# Mutating a minibinder against a STAS domain

The target is a STAS domain-containing protein from Piscirickettsiaceae, and the sequence used here may be just one domain of it. The site is a mostly helical surface, bordered by loops, where nonpolar side chains lie among polar and charged ones.

Target sequence: MSSTITLNDSLIINQIEQQFSQLGAQFNEAETDILLDGEAVDTIDTSGLQCLLMLIQNAIAQGKSVSWLNASETLKTSAEKLGLNQALQLS

Starting binder, 92 residues: SSIAAEAEAFYRIMKRLLILAAQSKDKEEVKKIEKALEKLVKKYHKDSRESMREARVLFRLMRSLRGSKNFEKVADLQAEIFAREYLEEKEQ

Backbone model:
């Protein structure tokens, strides 16, 4: 059974600790398959990318699959700039 | 040393500090690790308050992952991010 997790429009340092906790709970509740909906993401900084990286890699280590239902252009561009596409499951 | 050698050194030390952050249970050791991380970022990203704030947030997030089986992989990828940012700053 897949779980869809929707990302906020802003993944930036000011809010990232709270968002890490909230998204972490959603990742933990998912049983096997996680679908990320990142269409809304219009602002993301390094801390936001680091947060996603932690959550995705931790889920993979637990044996869950992670894929993207949608990813905004901002999210894709930011991930590409830092060479994170594979680690974020965007490629 | 060259910029690439500096980035490699930064990556290696950052990764080790992040691994220790995820593993340590001793309050005094944790304080030393946090200070070492701050010194490291200050050395490589002088005058960057943004990079220092990012590193402190990352330290706290790594602490929240204590007990996770993949903390070494996470530390590796996070250290790569900081090293790439350093390279990009120097190439401009």
């Amino acid at each position: 059974m897949s779980s869809t997790i929707t990302l906020n429009d802003s993944l930036i340092i000011n809010q990232i600790e709270q968002q890490f906790s909230q998204l972490g709970a959603q990742f933990n509740e998912a049983e096997t398959d996680i679908l990320l909906d990142g269409e809304a993401v219009d602002t993301i900084d390094t801390s936001g990318l680091q947060c996603l990286l932690m959550l995705i890699q931790n889920a993979i280590a637990q044996g869950k699959s992670v894929s993207w239902l949608n990813a905004s252009e901002t999210l894709k561009t930011s991930a590409e700039k830092l060479g994170l596409n594979q680690a974020l499951q965007l490629s | 040393s060259s910029i690439a050698a500096e980035a490699e050194a930064f990556y290696r030390i950052m990764k080790r500090l992040l691994i220790l952050a995820a593993q340590s249970k001793d309050k005094e050791e944790v304080k030393k690790i946090e200070k070492a991380l701050e010194k490291l970022v200050k050395k490589y990203h002088k005058d960057s308050r943004e990079s220092m704030r990012e590193a402190r947030v990352l330290f706290r997030l790594m602490r929240s992952l204590r007990g996770s089986k993949n903390f070494e992989k996470v530390a590796d990828l996070q250290a790569e991010i900081f090293a790439r940012e350093y390279l990009e700053e120097k190439e401009q």

All structures and outcomes here are computed, and none has been checked by experiment.

The binder meets the target with helices 3 and 4 and the loop between them. From helix 3, binder L58, L61, M62 and L65 gather around target M54, while binder R53, E54 and V57 touch target I13 and binder R60 forms a salt bridge with target E17. From helix 4, binder Q78 and E85 hydrogen-bond to target Q50 and T46, respectively.

Mutations always refer to the binder. Each mutant is made from, and compared with, the best design so far, called the incumbent.

## E50Q/V57A/L65M

What happens when helix 3 loses a negative charge, has a valine trimmed and exchanges a leucine for methionine?

Result: The mutant ranks lower than the starting design. Binder V57 and L65 originally rest on target I13 and M54, respectively, while binder E50 has no steady partner. The mutant has no reliable pose, so its contacts cannot show which mutation is responsible.

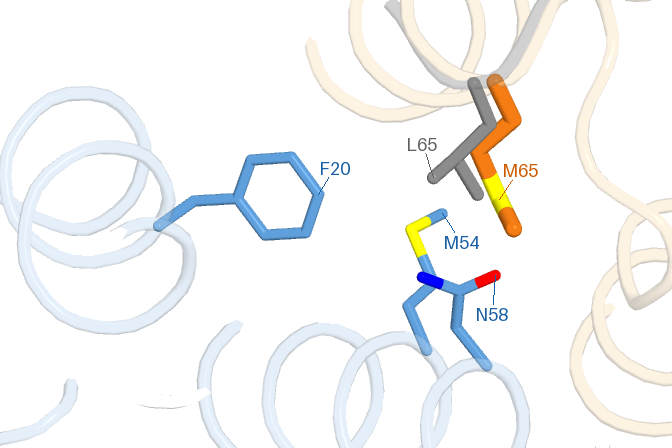
L65M near target F20, M54 and N58, with the mutant laid onto the earlier pose; in close-ups the old side chain is gray, the new one orange and target residues blue. Only one of the repeated predictions is pictured each time, with dashes for its possible hydrogen bonds; the text counts only contacts that most of the models share.

## L61N/E85F

How does the design fare with a polar residue at 61 in helix 3 and an aromatic one at 85 in helix 4?

Result: The calculation disfavors the pair, and no dependable pose emerges. Asparagine is probably a poor substitute for leucine against the nonpolar target F20 and M54. Phenylalanine cannot make the glutamate's hydrogen bond to target T46. Either could account for the drop.

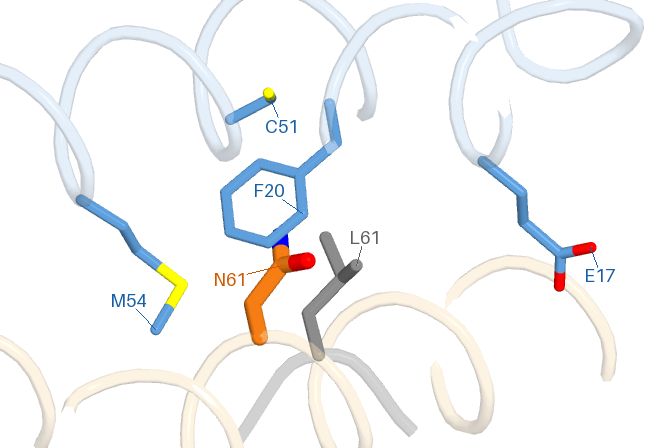
L61N beside target E17, F20, C51 and M54.

## E54D/L58Y/L61S

What follows from shortening an acid in helix 3 and replacing two leucines with tyrosine and serine?

Result: Predicted affinity is far lower. In the incumbent, binder E54 lies against target I13 and T46, and both leucines cover target M54. The mutant cannot be placed with confidence. Putting hydroxyl groups on that nonpolar patch is a plausible cause, but the mutations are not tested separately.

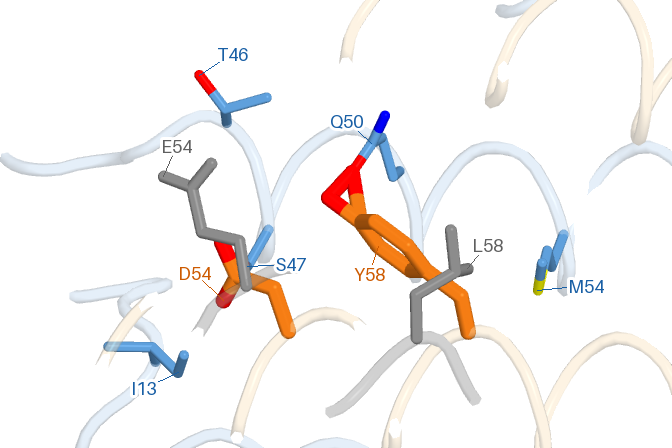
E54D and L58Y with target I13, T46, S47, Q50 and M54.

## R60H/E85Y

What is the effect of exchanging a charged residue on each interface helix for a ring?

Result: These mutations are predicted to diminish binding, and the pose is uncertain. Histidine is shorter than arginine and mostly neutral, so it is unlikely to keep the salt bridge to target E17. Tyrosine's hydroxyl may be poorly placed to take over the hydrogen bond to target T46.

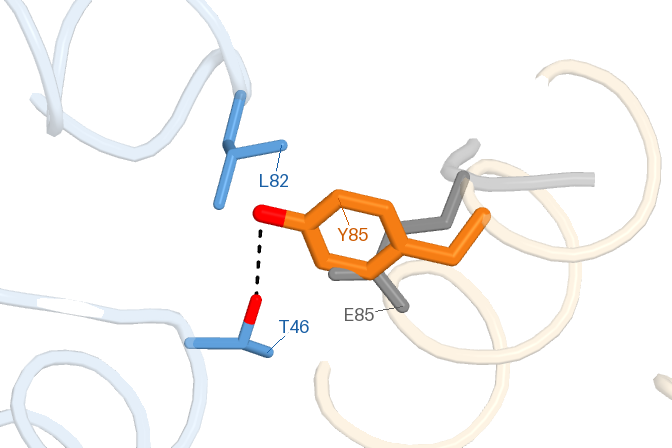
E85Y next to target T46 and L82.

## E50Q/V57A/L61M

How do E50Q and V57A fare alongside methionine at 61, in the middle of the helix 3 contact face?

Result: The mutant ranks far higher and becomes the incumbent. Binder Q50 gains a hydrogen bond to target D45, an acid that glutamate would tend to repel. Binder A57 sits against target E17, whereas valine touched target I13. Binder M61 keeps the leucine's contacts with target F20 and M54 and also reaches target C51, perhaps because its unbranched chain bends to fit.

E50Q and V57A also appear in the lower-ranked first mutant, so the choice of accompanying methionine matters. L61M is never tested alone, however, and the gain belongs to the combination.

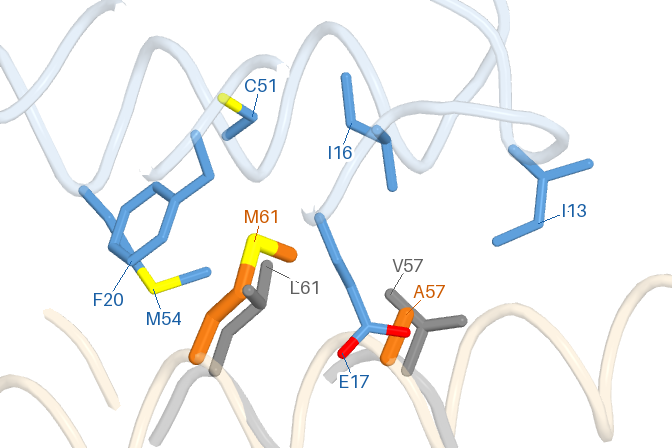
L61M and V57A among target I13, I16, E17, F20, C51 and M54.

## R53K/L77F

What comes of a different positive residue in helix 3 and a larger nonpolar one in helix 4?

Result: Predicted affinity is lower. Binder K53 still touches target I13 but lacks the arginine's hydrogen bond to target N14. Binder F77 keeps the leucine's contacts with target L53 and A87 and adds target Q57. The ring may fit awkwardly, but these contacts do not establish the cause.

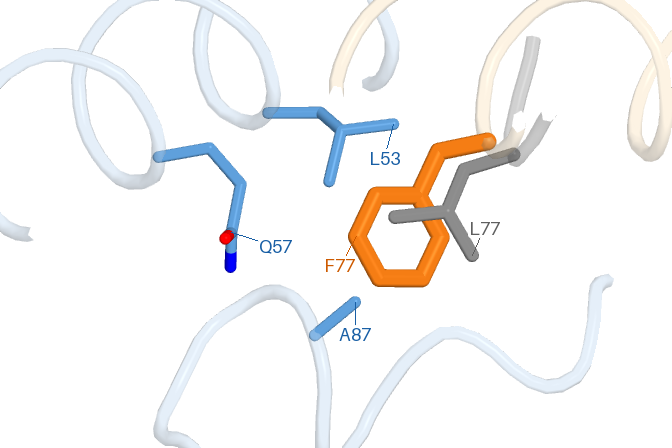
L77F against target L53, Q57 and A87.

## L58A

What happens when this helix 3 leucine is cut back to a methyl group?

Result: The ranking is about the same, and the incumbent stays. Leucine lies against target M54, whereas alanine only grazes target Q50 and M54. Binder F82 picks up a contact with target Q50, which may compensate. A large side chain appears dispensable at 58.

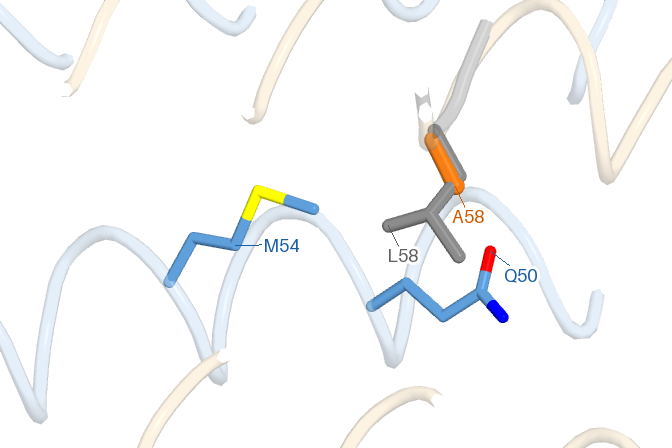
L58A near target Q50 and M54.

## L65M/S68A

How does the design respond to methionine late in helix 3 and removal of a hydroxyl from the following loop?

Result: The calculation favors this mutant, and both mutations are carried forward. Like leucine, binder M65 contacts target M54 and N58. Binder A68 gives up the serine's hydrogen bond to target N58 and hardly reaches it. Methionine may settle more comfortably, though the contacts do not explain the gain. Since L65M is also in the first mutant, its value may depend on its neighbors.

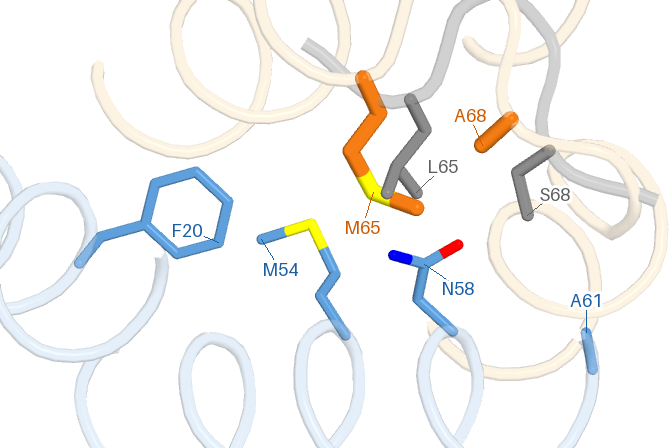
L65M and S68A with target F20, M54, N58 and A61.

## E88L

What does a nonpolar residue do in place of this glutamate near the end of helix 4?

Result: E88L is predicted to boost binding and joins the incumbent. Glutamate only brushes target K81 and L82, while leucine settles against target K81. Lysine has a long hydrocarbon stem, and covering it seems more useful here than offering an opposite charge. Elsewhere, binder Q50, M61 and M62 register contacts with target D45, C51 and M54, respectively, while binder L58 leaves target M54.

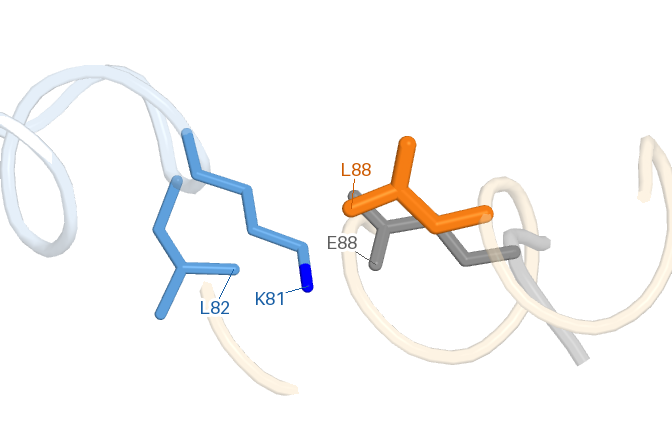
E88L beside target K81 and L82.

## S64V

What is the effect of replacing a helix 3 serine with the slightly larger, nonpolar valine?

Result: Predicted affinity is higher, making this the new incumbent. Serine scarcely meets target F20, but valine lies against it. Its methyl groups probably extend the nonpolar cover that binder M61 gives this aromatic residue. The gain comes even though binder V74 loses contact with target M54.

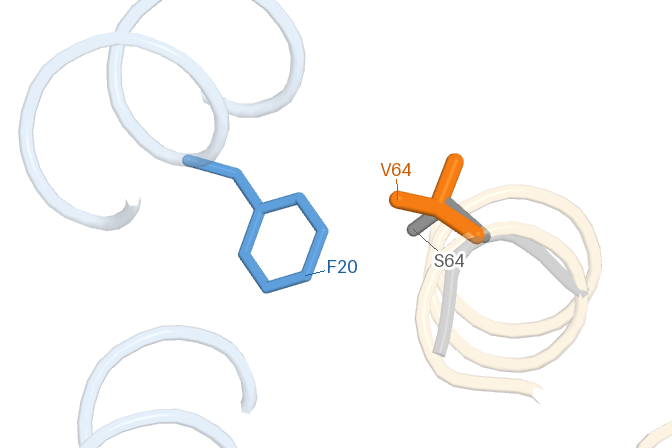
S64V next to target F20.

## R53A/A68S/I81V

What follows when side chains in helices 3 and 4 shrink and the loop regains its serine?

Result: The calculation shows no clear preference, so none of these mutations is kept. Binder A53 still touches target I13 but loses the hydrogen bond to target N14. Binder S68 restores the bond to target N58, and binder V81 contacts target Q50 and L84 as isoleucine does. The effects may each be small, or they may cancel.

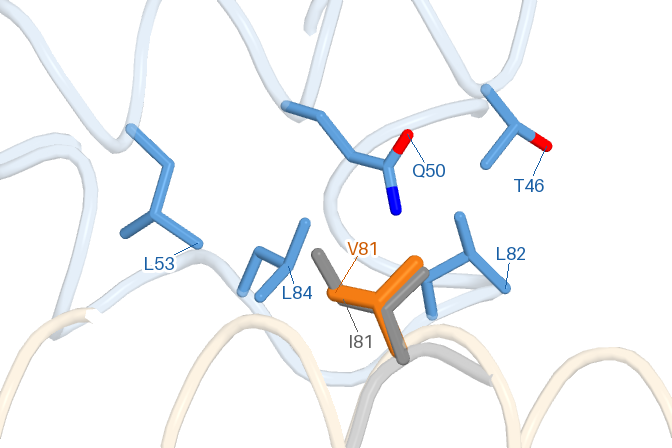
I81V among target T46, Q50, L53, L82 and L84.

## A21I/D26S/R53A

How does R53A fare with an isoleucine in helix 1 and a serine in a nearby loop?

Result: Predicted affinity is essentially unchanged, and the incumbent stands. Binder positions 21 and 26 have no steady target contact before or after. Binder A53 again keeps target I13 and loses target N14, while binder M65 and F82 gain contacts with target L55 and Q50, respectively. The bond to target N14 looks optional, so its loss alone is a weak explanation for the R53K/L77F result.

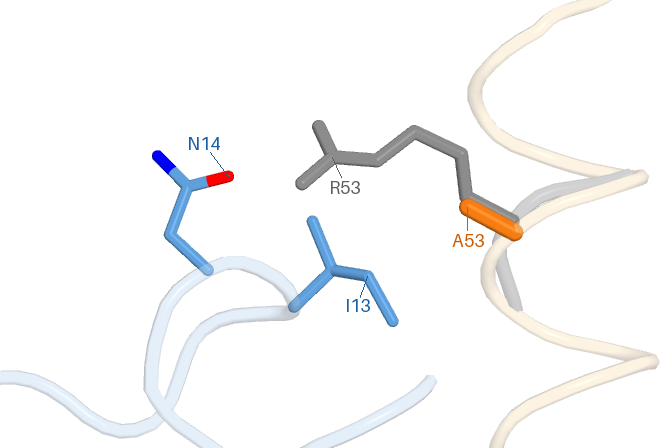
R53A near target I13 and N14.

## M61W

What happens when the central methionine of helix 3 becomes tryptophan?

Result: The mutant is strongly disfavored by the calculation. Tryptophan keeps target F20, C51 and M54 and also touches target I16, S47 and Q50. Binder V74 and Q78 gain contact with target M54, but binder R60 no longer lies along target E17. The rigid ring probably crowds a space that suits a slimmer chain, so touching more of the target need not mean fitting it better.

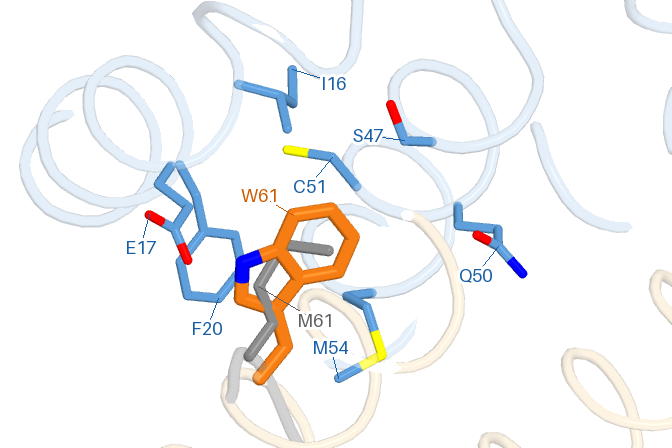
M61W surrounded by target I16, E17, F20, S47, Q50, C51 and M54.

## R60L/Q78W

How does the design fare when a long polar residue on each interface helix turns hydrophobic?

Result: The mutant ranks far lower and has no trustworthy pose. Leucine cannot form the arginine's salt bridge with target E17. Binder Q78 normally hydrogen-bonds to both the backbone and side chain of target Q50 and lies against target L53, an arrangement tryptophan is unlikely to reproduce. How the penalty divides between the mutations is unknown.

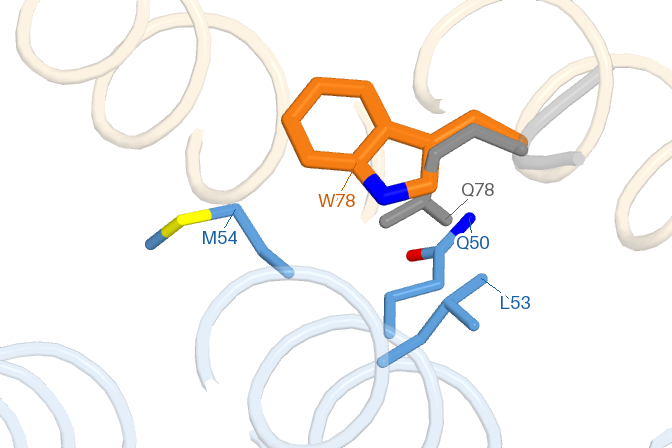
Q78W with target Q50, L53 and M54.

## E85A

What is the effect of reducing this helix 4 glutamate to alanine?

Result: E85A is predicted to diminish binding. Glutamate both rests on target T46 and hydrogen-bonds to it, whereas alanine has no steady partner. A new contact between binder V74 and target M54 does not make up the difference. With only one mutation, this points to a real role for the interaction with target T46.

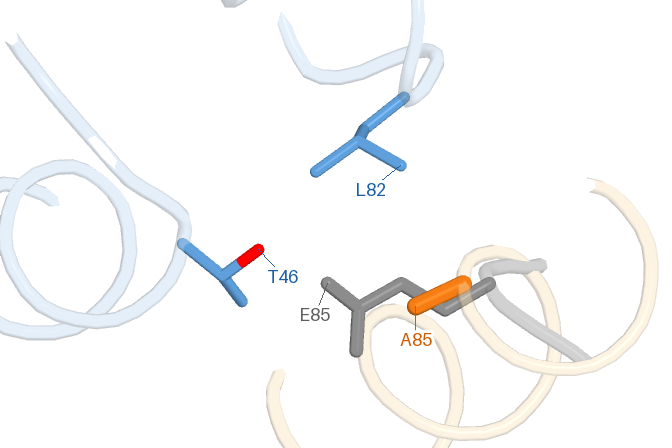
E85A near target T46 and L82.

## R53M/E54I/V64L

What comes of two charged residues in helix 3 turning nonpolar while a valine grows to leucine?

Result: The calculation heavily disfavors this mutant. Binder M53 loses target N14 and only skims target I13. Binder I54 contacts target I13 and S47 instead of target T46, and removes a negative charge near target D45. Binder L64, though larger than valine, loses target F20.

Binder Q50 also trades its bond to target D45 for contact with target I13, binder A57 and R60 stop resting on target E17, and binder V74 meets target M54 and Q57. Such widespread changes suggest that the binder has shifted, with no single mutation clearly to blame.

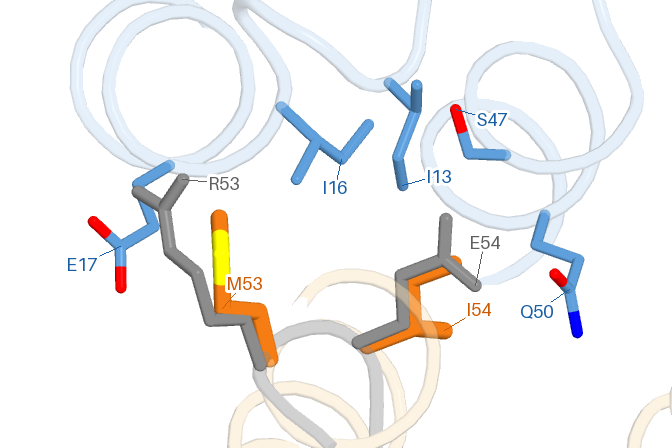
E54I and R53M near target I13, I16, E17, S47 and Q50, with the old binder laid onto the new pose.

## E85N

What happens with a shorter, neutral amide at 85 in helix 4?

Result: The mutant ranks about level with the incumbent, which is retained. Asparagine no longer rests on target T46 but keeps the hydrogen bond to it. Set beside E85A, this suggests that the bond matters more than the glutamate's charge or length.

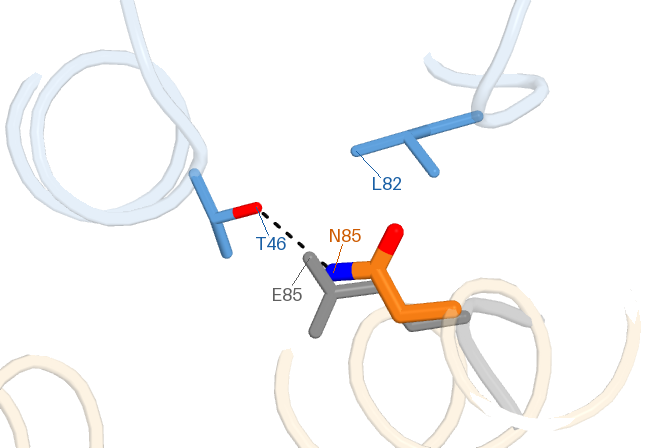
E85N beside target T46 and L82.

## E85H

How does histidine, a polar ring, fare at the same position?

Result: Predicted affinity is far lower. Histidine makes only a glancing contact with target T46 and no hydrogen bond, presumably because its ring cannot adopt the needed geometry. The contacts do not explain why the penalty is greater than for alanine.

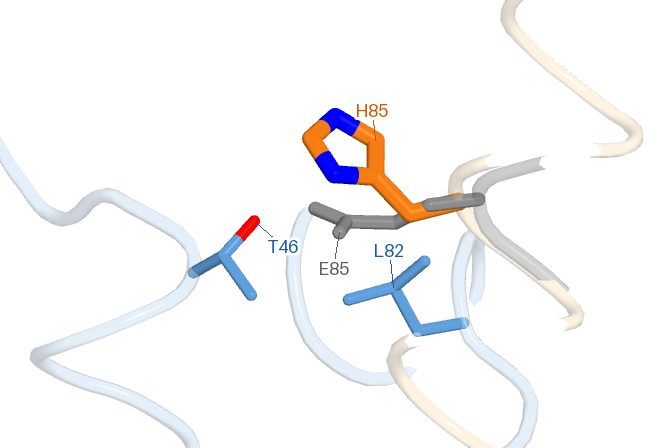
E85H with target T46 and L82.

## L88N

What follows from exchanging the leucine near the end of helix 4 for a polar residue of similar size?

Result: L88N ranks lower. Leucine lies against target K81, whereas asparagine, like the original glutamate, makes only faint contact with target K81 and L82. Both comparisons suggest that a nonpolar side chain suits this position.

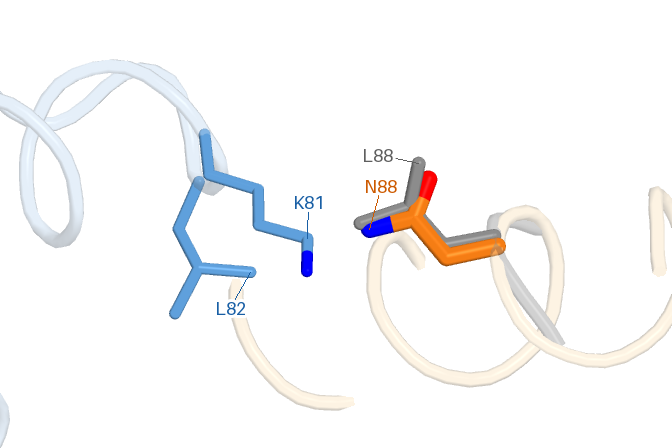
L88N next to target K81 and L82.

## The final design

The best design is the incumbent established by S64V. It carries E50Q, V57A, L61M, S64V, L65M, S68A and E88L, ranks far higher than the start and has a confidently predicted interface.

Final binder: SSIAAEAEAFYRIMKRLLILAAQSKDKEEVKKIEKALEKLVKKYHKDSRQSMREARALFRMMRVMRGAKNFEKVADLQAEIFAREYLLEKEQ

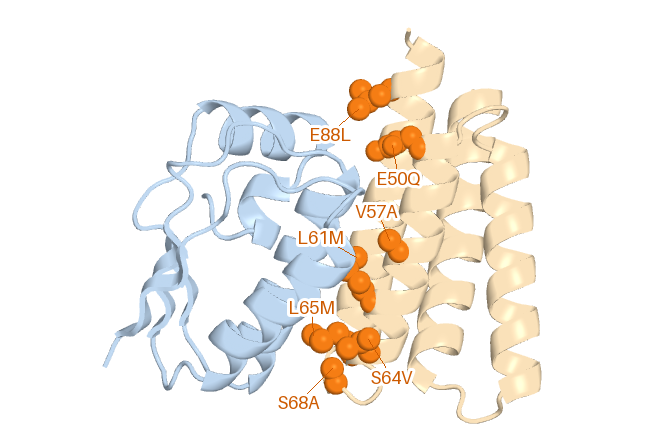
The whole final complex, with the target pale blue, the binder pale orange and side chains that differ from the start as orange spheres.

## What this target wants from a binder

The predictions favor moderately sized nonpolar side chains over target F20, C51 and M54. Binder M61, M62, V64 and M65 provide this cover, although the methionines at 61 and 65 are favored only as parts of combinations. Along helix 4, binder L77 and I81 cover target L53 and L84, respectively, and leucine at 88 is preferred against target K81.

Around this center, the predictions favor well-placed polar groups. The clearest case is glutamate or asparagine at binder 85, hydrogen-bonded to target T46. The best design also pairs binder Q50 with target D45, binder R60 and the small A57 with target E17, and binder Q78 with target Q50, though none of these is tested alone. Binder 53 and 58 tolerate alanine, and the hydrogen bond from binder 68 appears optional.

The calculations argue against tryptophan at binder 61, alanine or histidine at 85, and glutamate or asparagine at 88. Less certainly, because other mutations accompany them, they disfavor small polar residues at 61, leucine at 64, aromatic rings at 77, 78 or 85, and loss of the arginine at 60.